Q: How does this starting nanobody sit on its target, a Streptomyces serine protease?

Target: MTRFLVLAAALALTALTAPAQAAQSALPGNWLQISVTKGDDHSSDTRGALLLCNDIPQGHARAAEACEQLRAARGDIRAVPEREGFCTLVYAPVTASARGQWNGRPVQYEQTFGNKCEMAMRTGAVFALED

Starting nanobody: QVQLVESGGGLVQAGGSLRLSCAASGRTSGIYGMGWFRQAPGKERESVAAIFVLVGFTHYADSVKGRFTISRDNSKNTVYLQMNSLKPEDTAVYYCAASGLRITGNPDEYDYWGQGTQVTVSS

Predicted starting complex, target first:
């Protein structure tokens, strides 16, 4: 009695290669390129700013507050303390994203919130792009 | 002062392609946002695509996603708009715009504008 085992060769093709996106010119210091997109991650209604936190905070109307909150959190948006307050439970989702650097470390952040009020409570002034 | 000069417009049949270029010159060191707007006759100027030049973050209008690609060559201070699968509805004057720190769909937030280049898509 001879048993033949048929070996099925499974070819695992990893089609995803990370593109070489290292062509960024270094702007020195502490900065984040930020955006807020209405809806989930496929909406076209996006607002963006370059938030500069080196000398005079710049980028949006609450840049000084945003830079102070980031400085206290050592550049980690997830570590910005949640603000106290009340939000209505209106579902109007927004997606906040940021890429940049802080004290020589790359920063990458993306989070969808149920509405702008929840975004502000969770991230302070970091994404305070009008509307 | 920053000057923006567009090129690459023209007449093309539906389904065709064009590549627009926008060369920036002058004091460009404070410019971190660049983009394309378009305006058809009798319509408001609308955002098409934008790029933050430091990290390559891009934004597209829904009507052009998957068909248009914005890119930048930082060594030439030039931004490109590759327009594929063109439709008659894409017929407009295309304007290059530049900003210091903000990118939005609001034309009032852009500090510098080119003269525009005509794109005409025939069926």
């Amino acid at each position: 009695m001879t048993r033949f085992l048929v070996l099925a060769a499974a070819l695992a093709l990893t089609a995803l290669t990370a593109p070489a996106q290292a062509a960024q010119s270094a702007l020195p210091g502490n900065w984040l390129q930020i955006s807020v997109t209405k809806g989930d991650d496929h909406s076209s209604d996006t607002r963006g700013a370059l938030l500069l936190c080196n000398d005079i905070p710049q980028g949006h109307a609450r840049a000084a507050e945003a830079c102070e909150q980031l400085r206290a959190a050592r550049g980690d948006i997830r570590a910005v303390p949640e603000r106290e307050g009340f939000c209505t439970l209106v579902y109007a989702p927004v997606t906040a994203s940021a890429r940049g650097q802080w004290n020589g470390r790359p920063v990458q952040y993306e989070q969808t919130f149920g509405n702008k009020c929840e975004m502000a409570m969770r991230t302070g002034a970091v994404f305070a792009l009008e509307d | 002062q920053v000057q923006l000069v567009e090129s690459g417009g023209g007449l093309v049949q539906a389904g065709g392609s064009l590549r627009l270029s926008c060369a920036a010159s002058g004091r460009t060191s404070g410019i971190y946002g660049m983009g394309w707007f378009r305006q058809a006759p009798g319509k408001e100027r609308e955002s098409v695509a934008a790029i933050f030049v430091l990290v390559g973050f891009t934004h597209y209008a829904d009507s052009v996603k998957g068909r248009f690609t914005i890119s930048r060559d930082n060594s030439k201070n030039t931004v490109y708009l590759q327009m594929n699968s063109l439709k008659p509805e894409d017929t407009a004057v295309y304007y290059c715009a530049a900003s210091g720190l903000r990118i939005t769909g609001n034309p009032d937030e852009y500090d510098y504008w080119g003269q525009g280049t005509q794109v005409t898509v025939s069926s």

A: Mainly through CDR2 and CDR3, with positions numbered sequentially rather than by an antibody scheme. In CDR2, F52, L54, V55 and F57 cover a patch including the target's W31, Q33 and R99. CDR3 lies along a target strand, with backbone hydrogen bonds from L101 to the target's L50 and from I103 to its G48. All structures and outcomes here are computed, not measured.

Q: What would you anticipate from Y to S at position 32 with G to F at position 56?

A: A large decline in predicted binding, with no reliable pose. Serine removes the CDR1 ring resting on the target's L50, while phenylalanine adds bulk at a CDR2 glycine with no steady contact. Either could be responsible.

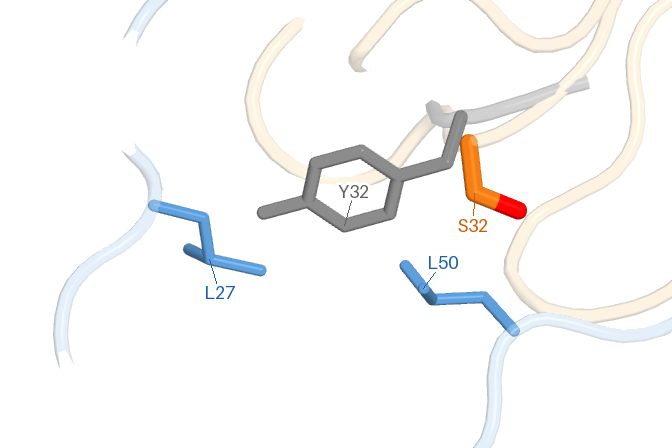
Y to S at position 32, overlaid on the earlier pose near L27 and L50, with the old side chain gray, the new orange and target residues blue. Dashes in these pictures mark polar contacts in a single prediction; some don't hold up in repeat predictions, and the text doesn't count them.

Q: Where does L to I at position 101 stand against the starting design?

A: Far behind in predicted binding, and the variant cannot be placed with confidence. Leucine nestles among the target's L50, L52, Q58 and G59. Isoleucine is equally greasy but branches closer to the backbone, so shape probably matters here.

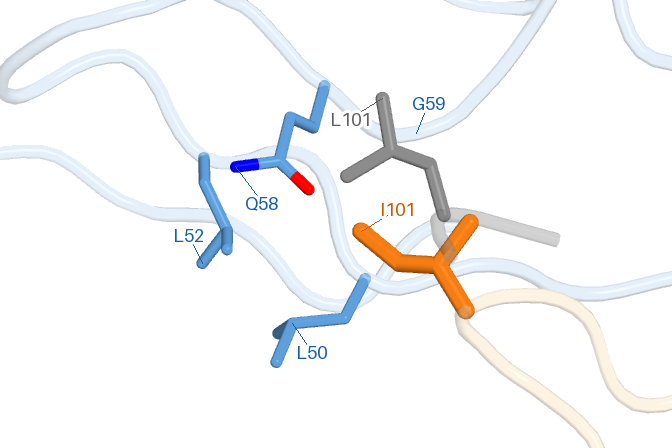
L to I at position 101, with the target's L50, L52, Q58 and G59.

Q: Is F to L at position 52, with I to L at 103, worse at binding?

A: Yes, it is predicted to be far worse, with no dependable pose. F52 covers the target's Q33, G48 and A49, and I103 hydrogen-bonds to G48. Leucine may fit either site poorly, but the effects cannot be separated.

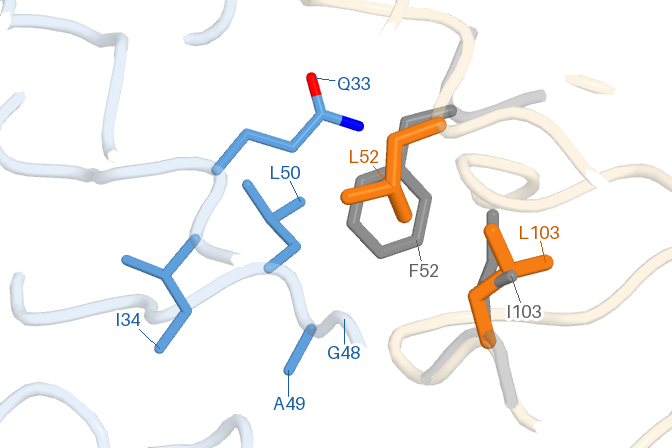
F to L at position 52 and I to L at 103, with the target's Q33, G48, A49 and L50.

Q: Does L to G at position 54 gain or lose affinity?

A: Neither; predicted affinity is about the same. Leucine lies against the target's L27, W31 and L50, whereas glycine only grazes A26 and L27. The binder's Y32 now reaches L27, perhaps compensating. The starting design remains the best so far.

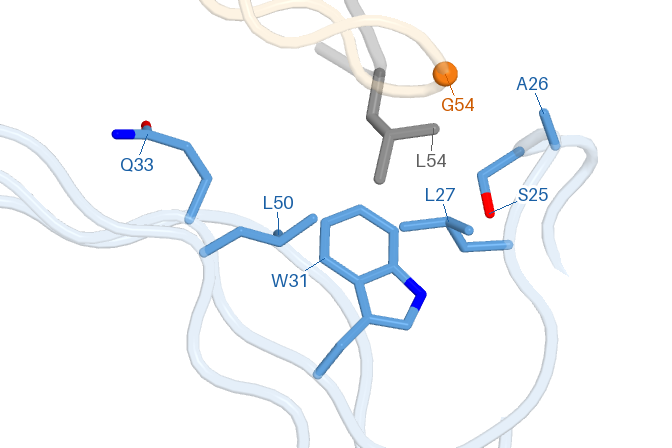
L to G at position 54, near the target's A26, L27, W31 and L50.

Q: What would you expect from G to K at position 105?

A: An improvement in predicted binding, so the mutation is kept. This CDR3 glycine hardly reaches the target's T46, but lysine extends to lie against D45, where its positive charge plausibly suits the acidic side chain.

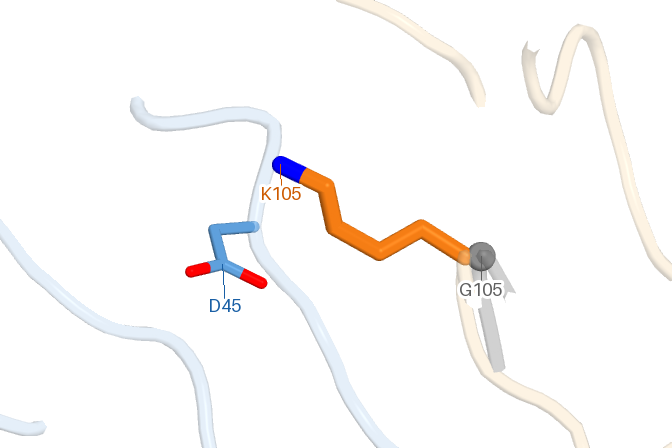
G to K at position 105, beside the target's D45.

Q: Where does G to D at position 100 stand against the best design so far?

A: Far behind in computed binding. Neither residue steadily touches the target. The binder gains polar contacts elsewhere, including a salt bridge from E109 to the target's R47, but L101 loses the target's L52. The loop may need glycine's flexibility, though the contacts alone don't explain so large a drop.

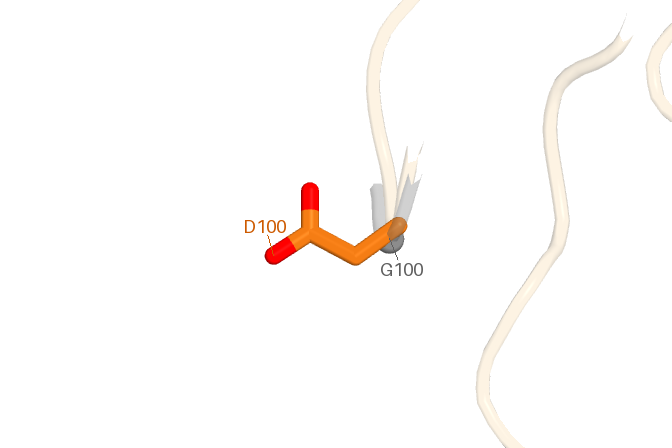
G to D at position 100, with no target residue close enough to draw.

Q: Is G to L at position 33, with I to M at 103, worse?

A: No, it is predicted to bind better, and both mutations carry forward. Position 33, in CDR1, makes no steady target contact either way. Methionine keeps the backbone bond and side-chain contact with the target's G48 and adds T46. Elsewhere, the binder's F57 gains the target's W31 and H59 hydrogen-bonds to Q33, while F52 loses G48, H59 loses T46, and R102 nears the like-charged R47. Neither mutation can be credited alone.

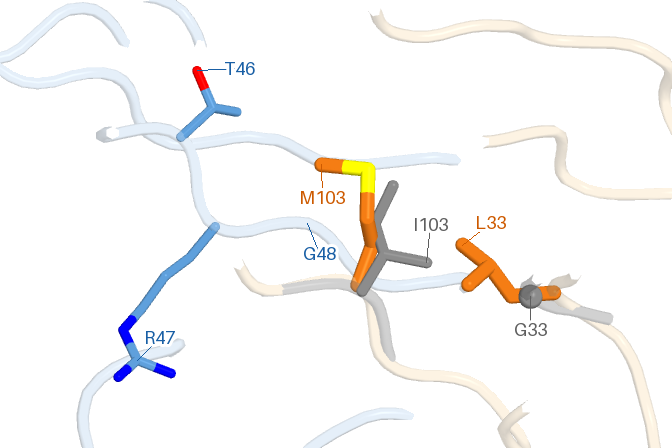
I to M at position 103 and G to L at 33, with the target's T46, R47 and G48.

Q: Does M to Q at position 103 gain or lose affinity?

A: It loses a great deal of predicted affinity. Glutamine retains the hydrogen bond and contact with the target's G48, but loses T46, and the pose shifts. A polar amide probably suits this spot less than methionine's nonpolar tip.

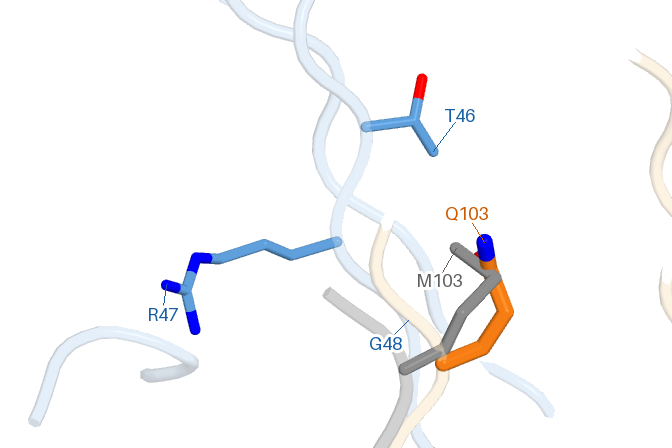
M to Q at position 103, with the target's T46, R47 and G48.

Q: What would you anticipate from K to T at position 105?

A: A decline in modelled binding. In the best design so far, lysine touches the target's S44 and forms a salt bridge with D45. Threonine hydrogen-bonds to the S44 backbone, which apparently cannot replace the charge pair. The binder's Y32 also loses the target's L50, and L54 loses a backbone bond to A26.

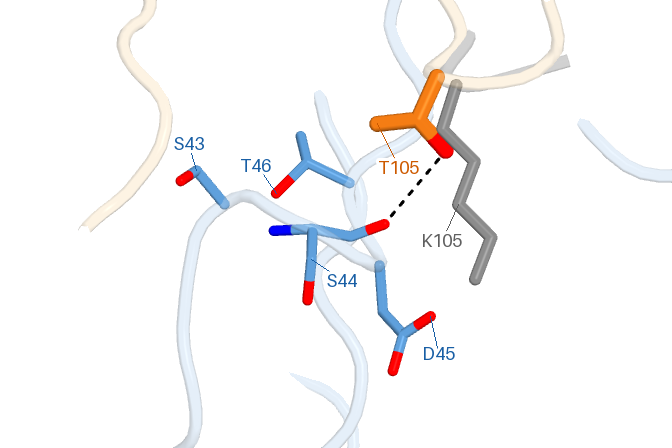
K to T at position 105, near the target's S44 and D45.

Q: Where does T to V at position 104 stand?

A: Far behind the best design so far in predicted binding, without a trustworthy pose. Threonine only brushes the target's T46 and R47, so the contacts don't explain this. Valine is similar in shape but lacks the hydroxyl, which might help organize CDR3.

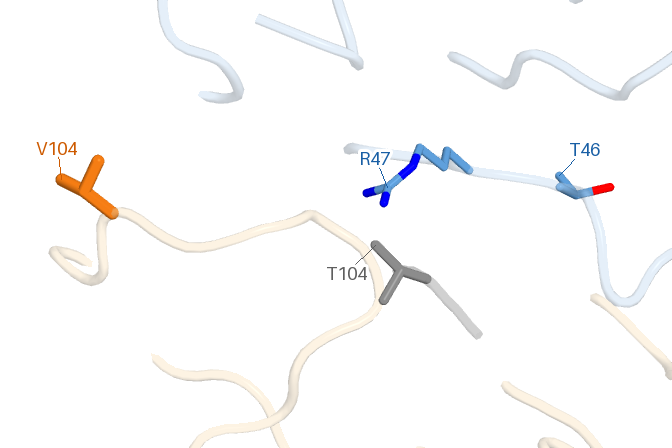
T to V at position 104, overlaid on the earlier pose near the target's T46 and R47.

Q: Is L to M at position 101 worse at binding?

A: Yes, worse in the predictions. Methionine keeps the backbone bond to the target's L50 and still meets L52, Q58 and G59, but no longer packs against L50. The binder's L54 also loses its bond to A26. Leucine's forked tip seems to fill the site better.

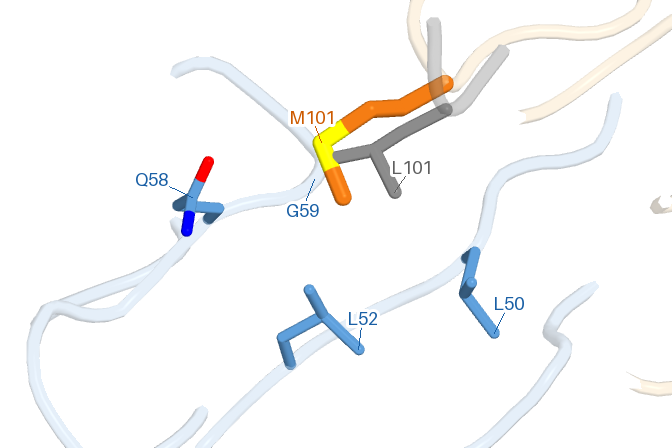
L to M at position 101, with the target's L50, L52, Q58 and G59.

Q: Does L to H at position 101 gain or lose affinity?

A: Predicted affinity falls steeply, and no convincing pose emerges. A flat, polar ring is probably a poor substitute for leucine beside the target's nonpolar L50 and L52.

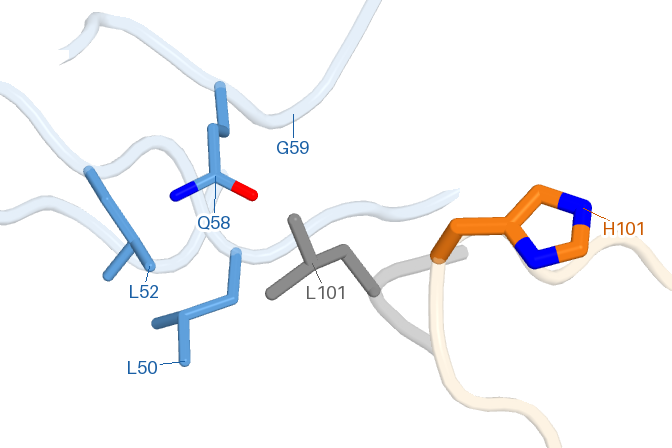
L to H at position 101, overlaid on the earlier pose near the target's L50, L52, Q58 and G59.

Q: What would you expect from F to I at position 57?

A: An improvement in computed binding, and this becomes the best design so far. Both CDR2 side chains touch the target's W31, Q33 and R99, so the contacts don't reveal why. The smaller isoleucine may simply fit more comfortably.

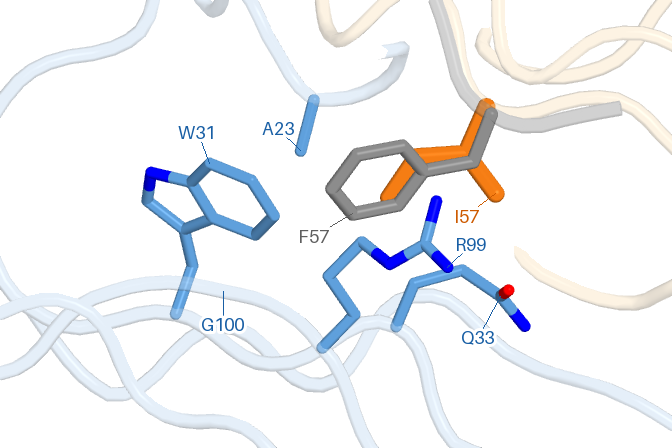
F to I at position 57, with the target's W31, Q33 and R99.

Q: Where does M to F at position 103 stand against that design?

A: Behind it in predicted binding. Phenylalanine preserves the bond and contact with the target's G48 and touches T46, which methionine does not in this design. However, the binder's K105 no longer lies against D45, suggesting that the rigid ring disturbs the neighboring loop.

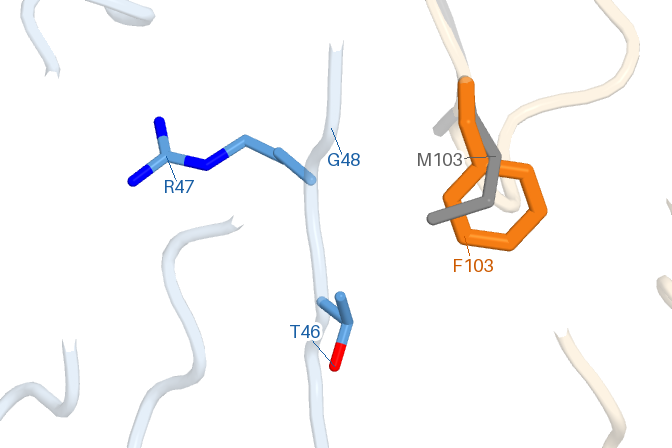
M to F at position 103, with the target's T46, R47 and G48.

Q: Is G to K at position 56, with L to F at 101, worse?

A: Yes, far worse in predicted binding, with no reliable pose. G56 has no steady contact, while L101 fits against the target's L50, L52, Q58 and G59. The other substitutions at 101 make phenylalanine a suspect, but G56 is never changed alone, so lysine could contribute.

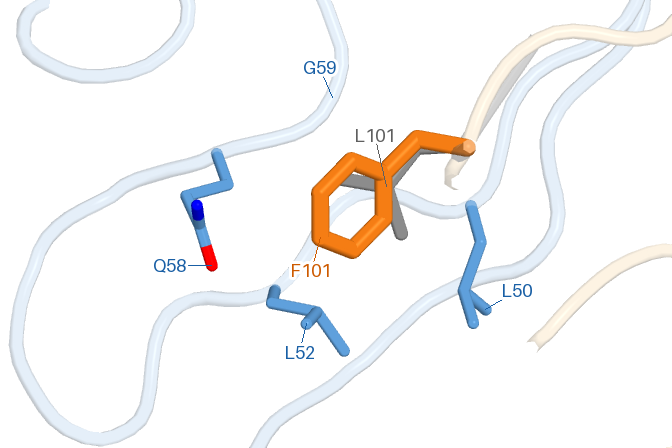
L to F at position 101, with the target's L50, L52, Q58 and G59.

Q: Which design is best overall?

A: The one combining G to L at position 33, F to I at 57, I to M at 103 and G to K at 105. It has a confidently modelled interface and far better predicted binding than the start.

Final nanobody: QVQLVESGGGLVQAGGSLRLSCAASGRTSGIYLMGWFRQAPGKERESVAAIFVLVGITHYADSVKGRFTISRDNSKNTVYLQMNSLKPEDTAVYYCAASGLRMTKNPDEYDYWGQGTQVTVSS

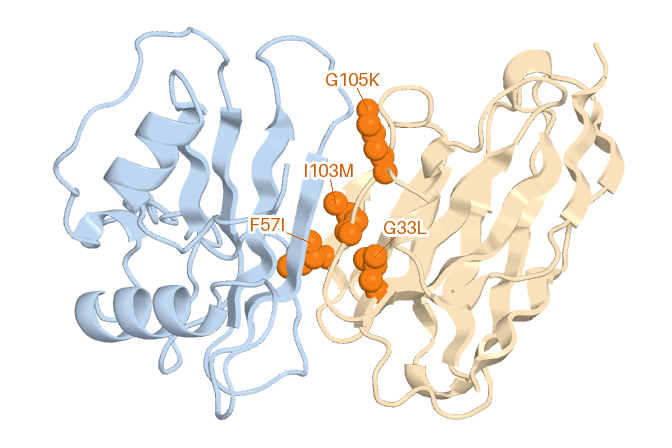
The whole final complex, with the target pale blue, the binder pale orange and side chains that differ from the start as orange spheres.

Q: What does this target want from a binder?

A: The predictions favor a CDR3 that hydrogen-bonds through its backbone to the target's G48 and L50, with leucine at 101 and flexible, nonpolar methionine at 103, the latter introduced alongside leucine at 33. They favor lysine at 105 facing the target's D45, and the final interface also pairs the binder's E109 with R47.

In CDR2, isoleucine is preferred to phenylalanine at 57, against the target's W31, Q33 and R99. The binder's Y32, F52 and V55 supply further packing and H59 a hydrogen bond, though none is changed alone, while the side chain at 54 appears dispensable.

The predictions argue against replacing leucine at 101, glutamine or phenylalanine at 103, and threonine at 105. They also disfavor aspartate at 100 and valine at 104, even though those positions make little or no contact with the target.